Reading mutations in a nanobody against CheD

The target is the probable chemoreceptor glutamine deamidase CheD from unclassified Candidatus Altiarchaeales.

Target sequence: MPKKITIGMAEFRIVHNPCILEILGLGSCIAICLYDRKNRIAAMAHSMLPDSRNSAPGINPLRFVDKTVDAMLSSMNALGCKNRDIRAKICGGAEIFHNVPKLSDIGRQNIKAVRKKLRSKGIKIIAEDVGGSEGRSIWFDTETGDVVISKIHKPTITI

Starting nanobody, numbered sequentially along the chain: QVQLQESGGGLVQAGGSLRLSCKASGISLSLAMTTWYRQAPGKERELVALITMFGDIITVDSVKGRFTISRDNVQNTVYLEMNNLKPEDTAVYYCNAYDYLTFESYWGQGTQVTVSS

Backbone model:
Amino acid sequence: MPKKITIGMAEFRIVHNPCILEILGLGSCIAICLYDRKNRIAAMAHSMLPDSRNSAPGINPLRFVDKTVDAMLSSMNALGCKNRDIRAKICGGAEIFHNVPKLSDIGRQNIKAVRKKLRSKGIKIIAEDVGGSEGRSIWFDTETGDVVISKIHKPTITI
Amino acid sequence: QVQLQESGGGLVQAGGSLRLSCKASGISLSLAMTTWYRQAPGKERELVALITMFGDIITVDSVKGRFTISRDNVQNTVYLEMNNLKPEDTAVYYCNAYDYLTFESYWGQGTQVTVSS
């Protein structure tokens, strides 16, 4: 059985060996799954907020999509990965807080931010399961590249 | 100002061991990705091992099982324990720290490791 690693908020993990990377209870946050099949290097992040531009000094930058992608790519590039060989899958960005105006749009903003950032870095997104109003749990199999997604009362899907 | 200082290099016989240290000031290595690289004469610099802020360790296949990277947060130092050394491990070893707070990268000046047969 491959090793399983649970990824918390504002955290990313990078692995070379077969393992299952999981995020449980993903709401408006975005999961970013990066895989270089040639080098067999995978990374997965759990990012919370779209953009660091107005963040206060000293705030953990890995809360923000833009900084999280930078950190993930710097780590993969150090291991010999080239951006053109990295493929992305993204999940999450649900609208969980429908009746709280300041919070109701974070899911959509995260989706927009991660698409913009990955495109700007030349990273091709090959699959998505984003938006909606339901939380997700996800499992990224670093041996196959598959992402399995569970939503309450629905069959699991694989992307 | 940020400084990385490598130490622990030297001359050793094949089969021997060395422990390299990368001591930092001006940044916290507990909030960085620290990478050991090496460069043999006439060759490109190559990654040997890294340890991330979150404790992920990746070691290249050529040294897997022989080299171990670790971090001591109290001493603000990352180590490379090198065992069963071979002549092909001869190189200048460099540490690099990528600070996740500032997204700046820093290099040490290197320490020579020479493995005689």

All structures and binding effects here are model predictions, and experiments might show something different.

1. Q: With the starting nanobody as the reference, is valine in place of its Asp56 bad news for binding? A: Yes, predicted binding suffers greatly. Asp56, in the CDR2 loop, lies against Arg13 and Ile14 on a target strand, forming a salt bridge with the arginine and a hydrogen bond to the isoleucine's backbone. Valine's hydrocarbon side chain can make neither bond, which probably explains why the mutant cannot be placed reliably on the target. Asp56 stays.

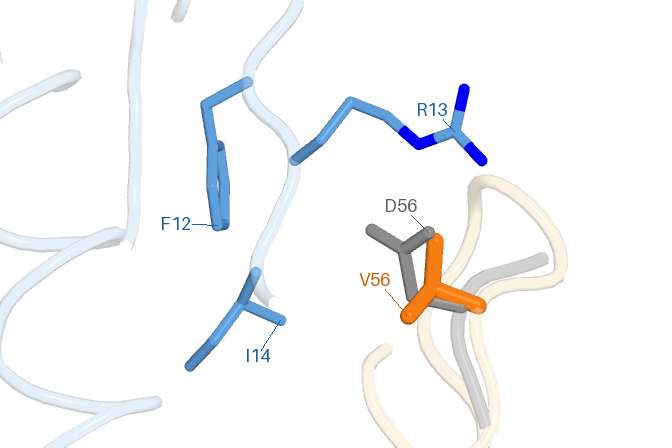
Valine in place of Asp56, laid onto the earlier pose near Phe12, Arg13 and Ile14, with the old side chain gray, the new one orange and target residues blue. Dashes in these pictures mark polar contacts in a single prediction; the description keeps to bonds found in a majority of the models.

2. Q: Will the target be bound less tightly with lysine in place of Tyr100 and leucine in place of Phe103, both in CDR3? A: Yes, far less tightly, the model predicts. Tyr100 rests on the target's Phe12 and Ala71 and hydrogen-bonds to Ser75, while Phe103 covers its Pro61, Lys67, Asp70 and Ala71. With both rings gone, no dependable binding arrangement emerges. A charged lysine may suit that largely nonpolar spot poorly, but the blame cannot be divided, and neither mutation is kept.

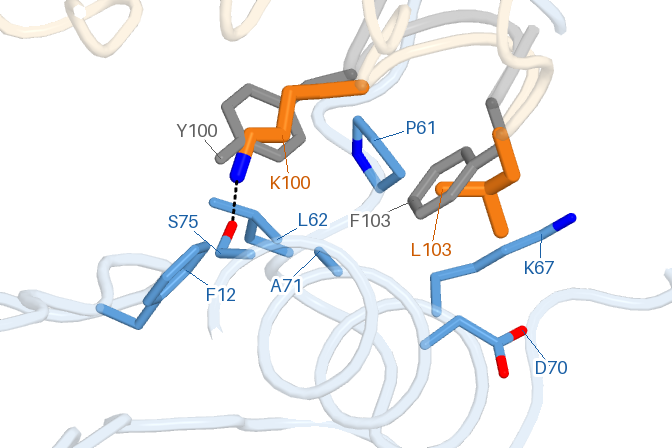
Lysine in place of Tyr100 and leucine in place of Phe103, with the target's Phe12, Pro61, Lys67, Asp70, Ala71 and Ser75.

3. Q: Does the mutant with histidine in place of Tyr98, in CDR3, hold onto the target as well as before? A: Yes, about as well in the model. Tyrosine leans on Ser74 of a target helix and hydrogen-bonds to it. Histidine, also a ring with polar atoms, does both jobs. With nothing gained, the reference keeps tyrosine.

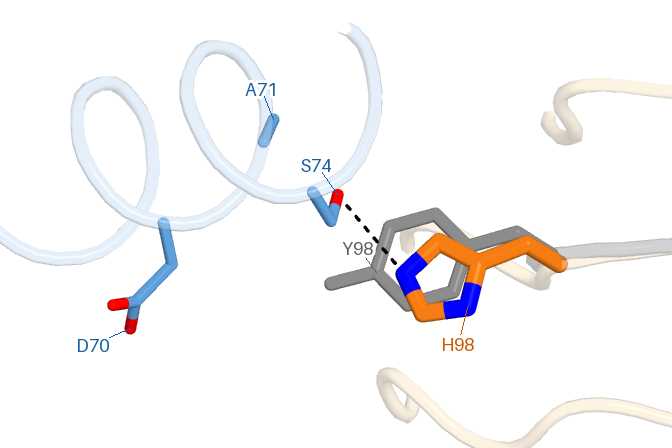
Histidine in place of Tyr98, near the target's Asp70, Ala71 and Ser74.

4. Q: Which label fits phenylalanine in place of Ile58, in CDR2: beneficial, detrimental or neutral? A: Beneficial, by prediction. Both side chains touch Ile14, Val15 and His16 on the target strand and Leu79 on the helix, and the nanobody's framework residue Leu47 actually loses its contact with Leu79. The contacts alone therefore do not explain the gain, though a broad ring may fill this mostly hydrophobic patch better. This mutant becomes the reference.

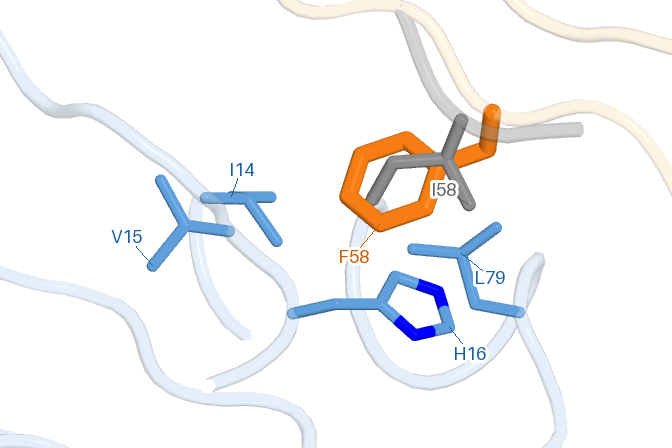
Phenylalanine in place of Ile58, with the target's Ile14, Val15, His16 and Leu79.

5. Q: How does threonine in place of Tyr98 alter the way the nanobody recognises the target? A: Predicted recognition is essentially unchanged. The short threonine only grazes the target's Ser74 and gives up the hydrogen bond, while the nanobody's Phe103 slips off Pro61. Since these losses cost so little, the bond to Ser74 seems dispensable. The reference stays as it is.

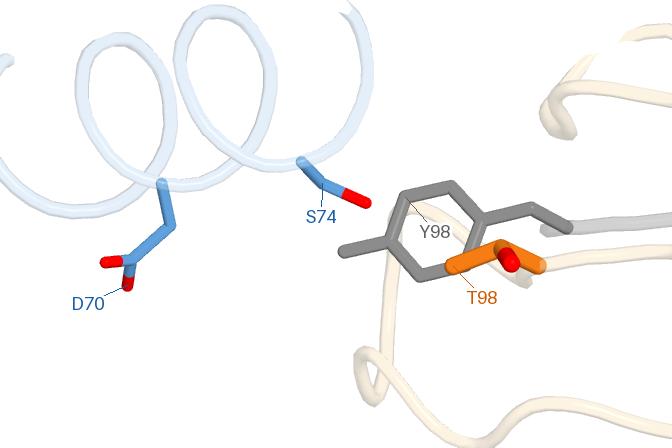
Threonine in place of Tyr98, near the target's Asp70 and Ser74.

6. Q: Taken together, do threonine in place of Met33, in CDR1, and aspartate in place of Leu101, in CDR3, rate as positive, negative or null for affinity? A: Negative, in the prediction. Methionine lies against the target's Ser75, which threonine scarcely reaches here. Leucine touches the target's Pro61, whereas aspartate finds no lasting partner. The nanobody's Leu47 picks up Ala78, but its Tyr98 loses the hydrogen bond to Ser74. Thinner packing may account for the drop, though neither mutation can be singled out. The pair is set aside.

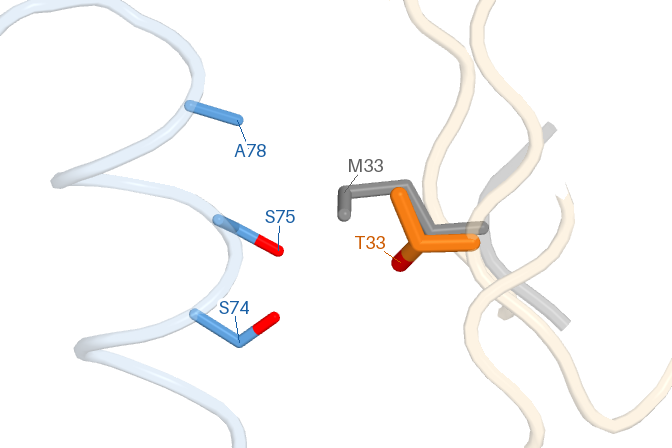
Threonine in place of Met33, with the target's Ser74, Ser75 and Ala78.

7. Q: Is isoleucine in place of Phe54, in CDR2, bad news for binding? A: Yes, predicted binding falls sharply. The phenylalanine spans Glu11, Phe12 and Arg13 on the target strand and also reaches Leu62. With isoleucine, the model settles on no trustworthy complex. Both side chains are hydrophobic, so the site probably needs the reach and flat face of a ring. Phe54 is retained.

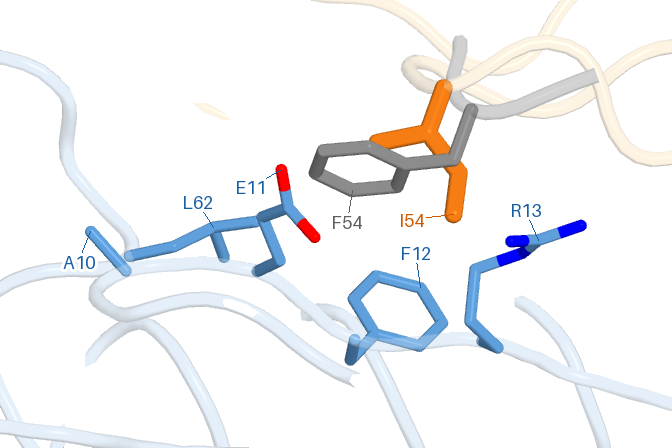
Isoleucine in place of Phe54, with the target's Ala10, Glu11, Phe12, Arg13 and Leu62.

8. Q: Will the target be bound less tightly with tyrosine in place of Met33 and histidine in place of Phe58? A: Yes, much less tightly by prediction. In the reference, Met33 meets the target's Ser75, and Phe58 covers its Ile14, Val15, His16 and Leu79. The mutant has no reliable docked position. Tyrosine may crowd the helix, histidine may be too polar for the hydrophobic patch, or both. Neither is carried forward.

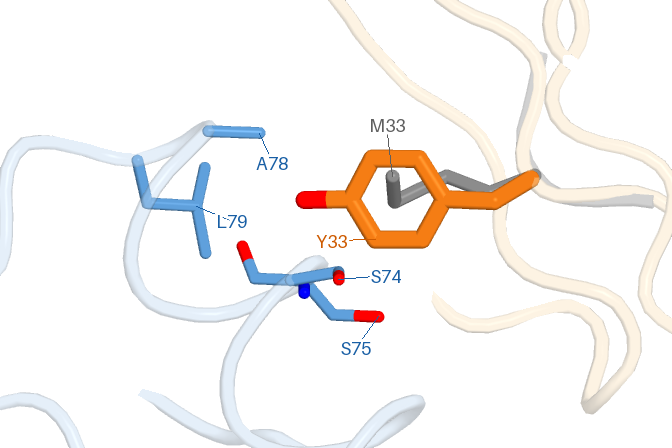
Tyrosine in place of Met33, laid onto the earlier pose beside the target's Ser74, Ser75, Ala78 and Leu79.

9. Q: With aspartate in place of Leu101 and serine in place of Phe103, does the nanobody hold on as well as before? A: Yes, and the model expects it to hold on better. Asp101 keeps leucine's contact with the target's Pro61 and adds a hydrogen bond from its own backbone to Lys67. Ser103 trades the ring's packing against Pro61, Lys67, Asp70 and Ala71 for a hydrogen bond to Asp70. Elsewhere, the nanobody's Phe54 leaves Arg13, and its Tyr98 and Tyr100 lose their bonds to Ser74 and Ser75. A more polar loop may suit this charged stretch of target, but the credit belongs to the pair, which enters the reference.

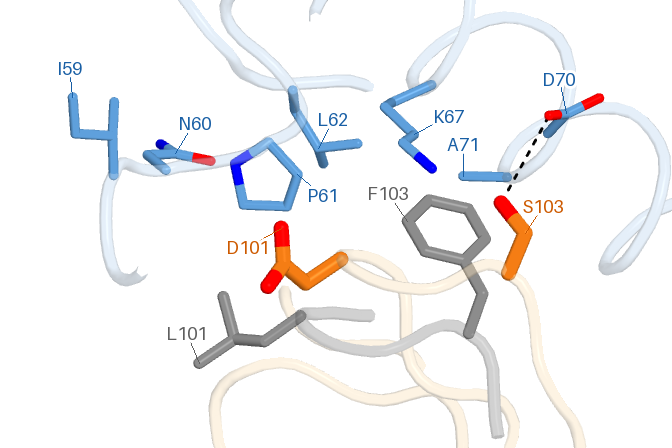
Aspartate in place of Leu101 and serine in place of Phe103, with the target's Pro61, Leu62, Lys67, Asp70 and Ala71.

10. Q: On this reference, is threonine in place of Met33 beneficial, detrimental or neutral? A: Beneficial, with a large predicted gain. Methionine only presses against the target's Ser74 and Ser75, whereas threonine hydrogen-bonds to Ser75. The nanobody's Leu47, Phe54 and Tyr98 gain contacts with Leu79, Arg13 and Asp70 respectively, although Ser103 loses its bond to Asp70. A small hydroxyl side chain may let the surfaces settle closer. This mutant differs from the sixth only in having serine at 103, so Thr33 and Asp101 together appear to depend on that neighbouring change. It is the new reference.

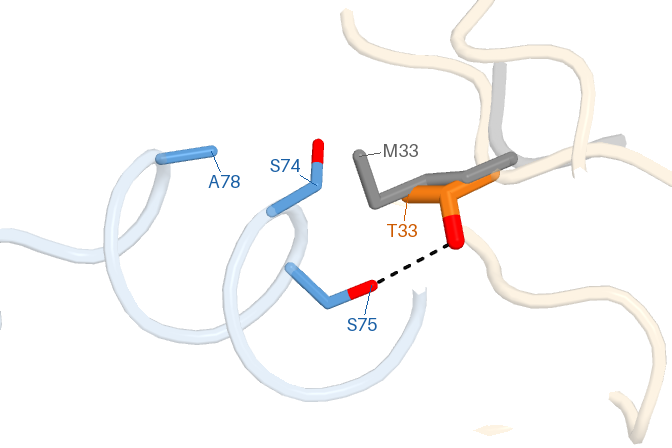
Threonine in place of Met33, beside the target's Ser74, Ser75 and Ala78.

11. Q: How does glutamate in place of Asp101 alter recognition of the target? A: Computed recognition stays about the same. Both residues hydrogen-bond to the target's Lys67 through their backbone, so a longer side chain of the same charge plausibly makes little difference. Asp101 remains.

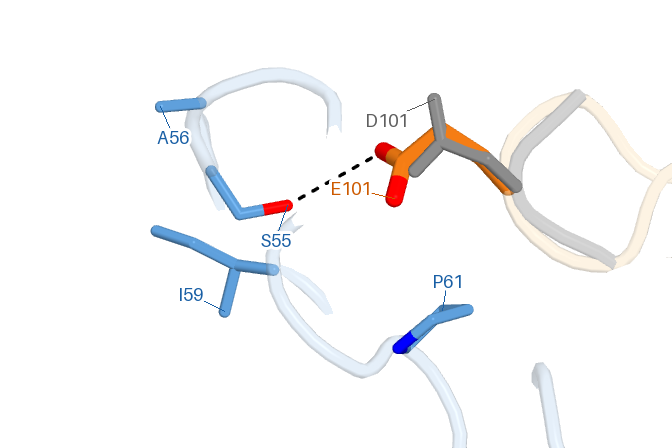
Glutamate in place of Asp101, near the target's Ser55, Ala56, Ile59 and Pro61.

12. Q: Does leucine in place of Thr33 rate as positive, negative or null for affinity? A: Strongly negative, the model suggests. Leucine touches the target's Ser75 but has no hydroxyl to bond with it. The nanobody's Leu47, Phe54 and Tyr98 also lose Ala78, Arg13 and Ala71 respectively, as though the extra bulk props the surfaces apart. Threonine is kept.

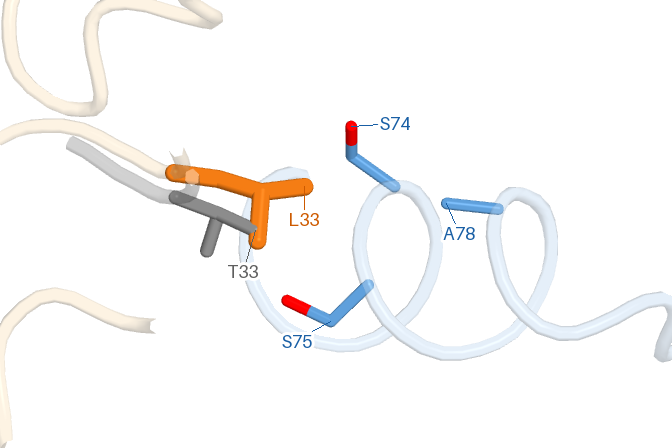
Leucine in place of Thr33, with the target's Ser74, Ser75 and Ala78.

13. Q: Is isoleucine in place of Leu31, in CDR1, bad news for binding? A: No, the predicted news is neutral. Neither side chain makes lasting contact with the target, which probably explains the tolerance. The nanobody's Asp56 stops packing against Ile14 but keeps its polar bonds. The reference is unchanged.

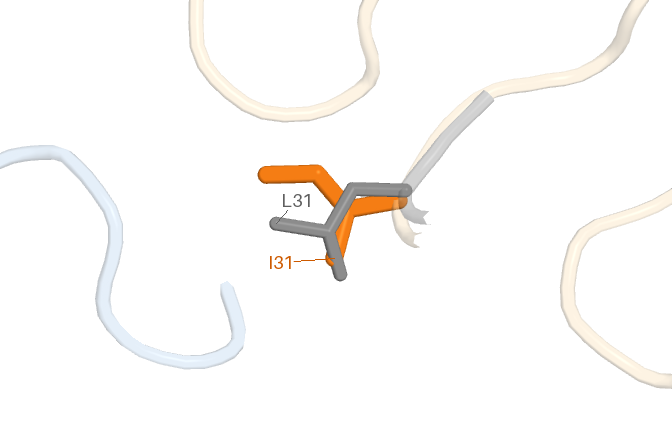
Isoleucine in place of Leu31, with no target residue near enough to draw.

14. Q: Will the target be bound less tightly with histidine in place of Thr33 and arginine in place of Asp56? A: Yes, far less tightly in the model. The mutations remove the threonine that bonds to the target's Ser75 and the aspartate that bonds to its Arg13 and Ile14, and no convincing complex is found. Arginine would face another positive charge, and histidine adds bulk beside the helix. Either could be enough, and both are discarded.

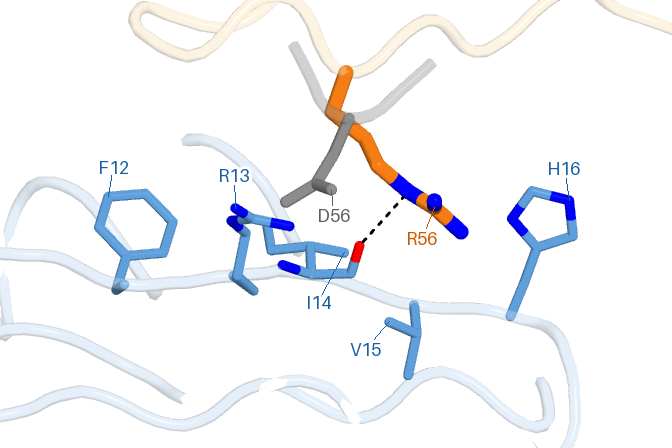
Arginine in place of Asp56, with the target's Phe12, Arg13, Ile14, Val15 and His16.

15. Q: Does the mutant with glutamate in place of Asp56 and arginine in place of Tyr98 hold on as well as before? A: No, it is predicted to hold on much less well. In the reference, Asp56 bonds to the target's Arg13 and Ile14, and Tyr98 lies across its Asp70, Ala71 and Ser74. The mutant's placement is uncertain. Glutamate keeps the charge but may be too long for the backbone bond. However, arginine is longer than the residues tolerated at 98 and is charged, so it may equally be responsible. The reference stands.

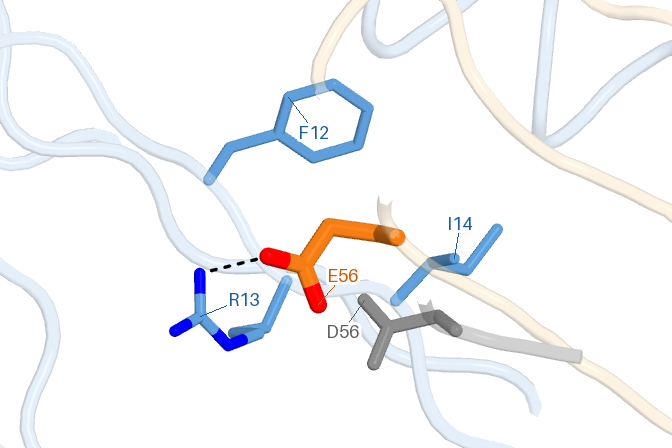
Glutamate in place of Asp56, with the target's Phe12, Arg13 and Ile14.

16. Q: Which label fits methionine in place of Leu50, in CDR2: beneficial, detrimental or neutral? A: Neutral, as computed. Methionine preserves leucine's contact with the target's Leu79 and extends to Ser75, while the nanobody's Leu47 loses Leu79. The changes may roughly cancel, with either hydrophobic side chain serving here. Leu50 stays.

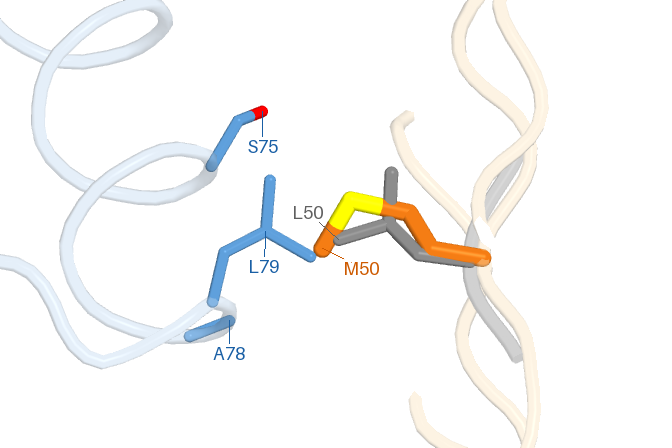
Methionine in place of Leu50, with the target's Ser75, Ala78 and Leu79.

17. Q: How do lysine in place of Thr33 and asparagine in place of Asp101 alter recognition? A: Predicted recognition worsens greatly. Lysine touches the target's Ser74 and Ser75, but its hydrogen bond goes to Ser74, where threonine's went to Ser75. Asn101 keeps the backbone bond to Lys67 and touches Pro61. The nanobody's Tyr98 and Ser103 gain hydrogen bonds to Asp70, yet Leu47, Phe54 and Tyr98 lose packing against Leu79, Arg13 and Asp70 respectively. Extra hydrogen bonds evidently do not guarantee a gain. The long lysine is the likelier cause, given leucine's effect there, but the lost charge at 101 may contribute. Neither mutation is adopted.

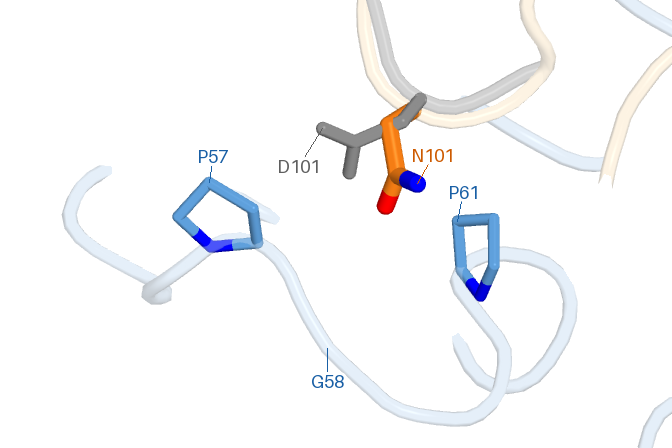
Asparagine in place of Asp101, near the target's Pro57, Gly58 and Pro61.

18. Q: Is glutamine in place of Asp56 positive, negative or null for affinity? A: Negative, and by a wide predicted margin. Glutamine still lies against the target's Arg13 and Ile14 and keeps the backbone hydrogen bond, but being uncharged it forms no salt bridge. The nanobody's Leu47 also loses Leu79. The charge pair probably matters a great deal, although glutamine's added length could hurt too. Asp56 is kept.

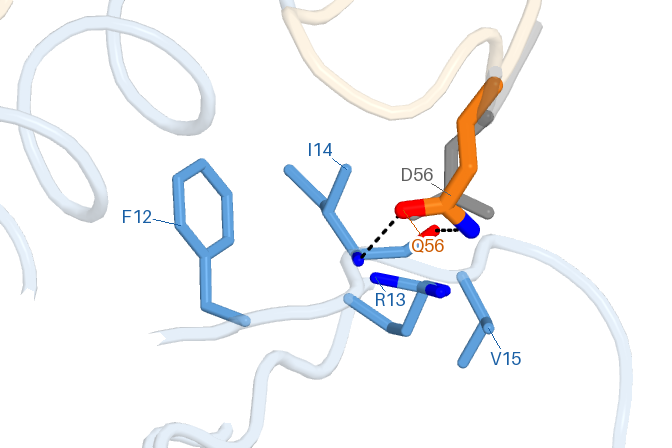
Glutamine in place of Asp56, with the target's Phe12, Arg13, Ile14 and Val15.

The best design overall is the tenth mutant, which carries Thr33, Phe58, Asp101 and Ser103. Its interface is modelled with confidence, and it is predicted to bind far better than the starting nanobody.

Final sequence: QVQLQESGGGLVQAGGSLRLSCKASGISLSLATTTWYRQAPGKERELVALITMFGDIFTVDSVKGRFTISRDNVQNTVYLEMNNLKPEDTAVYYCNAYDYDTSESYWGQGTQVTVSS

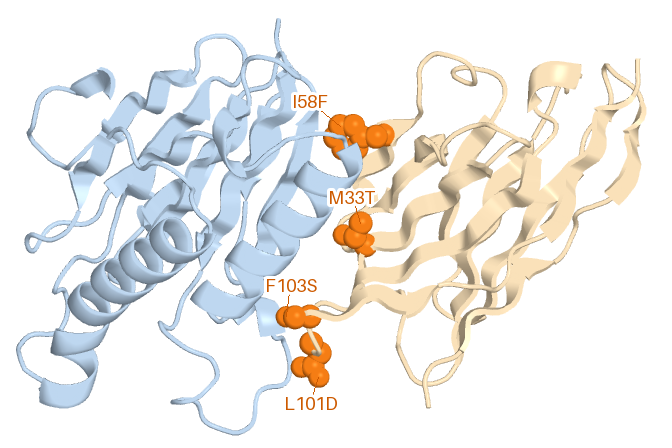
The final complex, with the target pale blue, the nanobody pale orange and side chains that differ from the start as orange spheres.

What does this target want from a binder? Along its strand, the predictions favor three CDR2 residues: an aromatic ring at 54 over Phe12 and Leu62, aspartate at 56 paired with Arg13 and the Ile14 backbone, and phenylalanine at 58 reaching from Ile14 to Leu79. Along its helix, they favor a small threonine at 33 bonded to Ser75, with hydrophobic side chains at 47 and 50 near Leu79.

In CDR3, they favor keeping Tyr100 against the target's Phe12, Leu62 and Ala71, although it is never changed alone. They also favor an acidic residue at 101 together with serine at 103, even though that serine makes no steady contact in the final model. Nanobody position 98 accepts histidine or threonine in earlier references, and position 31 tolerates a conservative swap. The predictions argue against bulky side chains at 33, against losing the ring at 54, and against replacing Asp56, since every mutant without it fares far worse.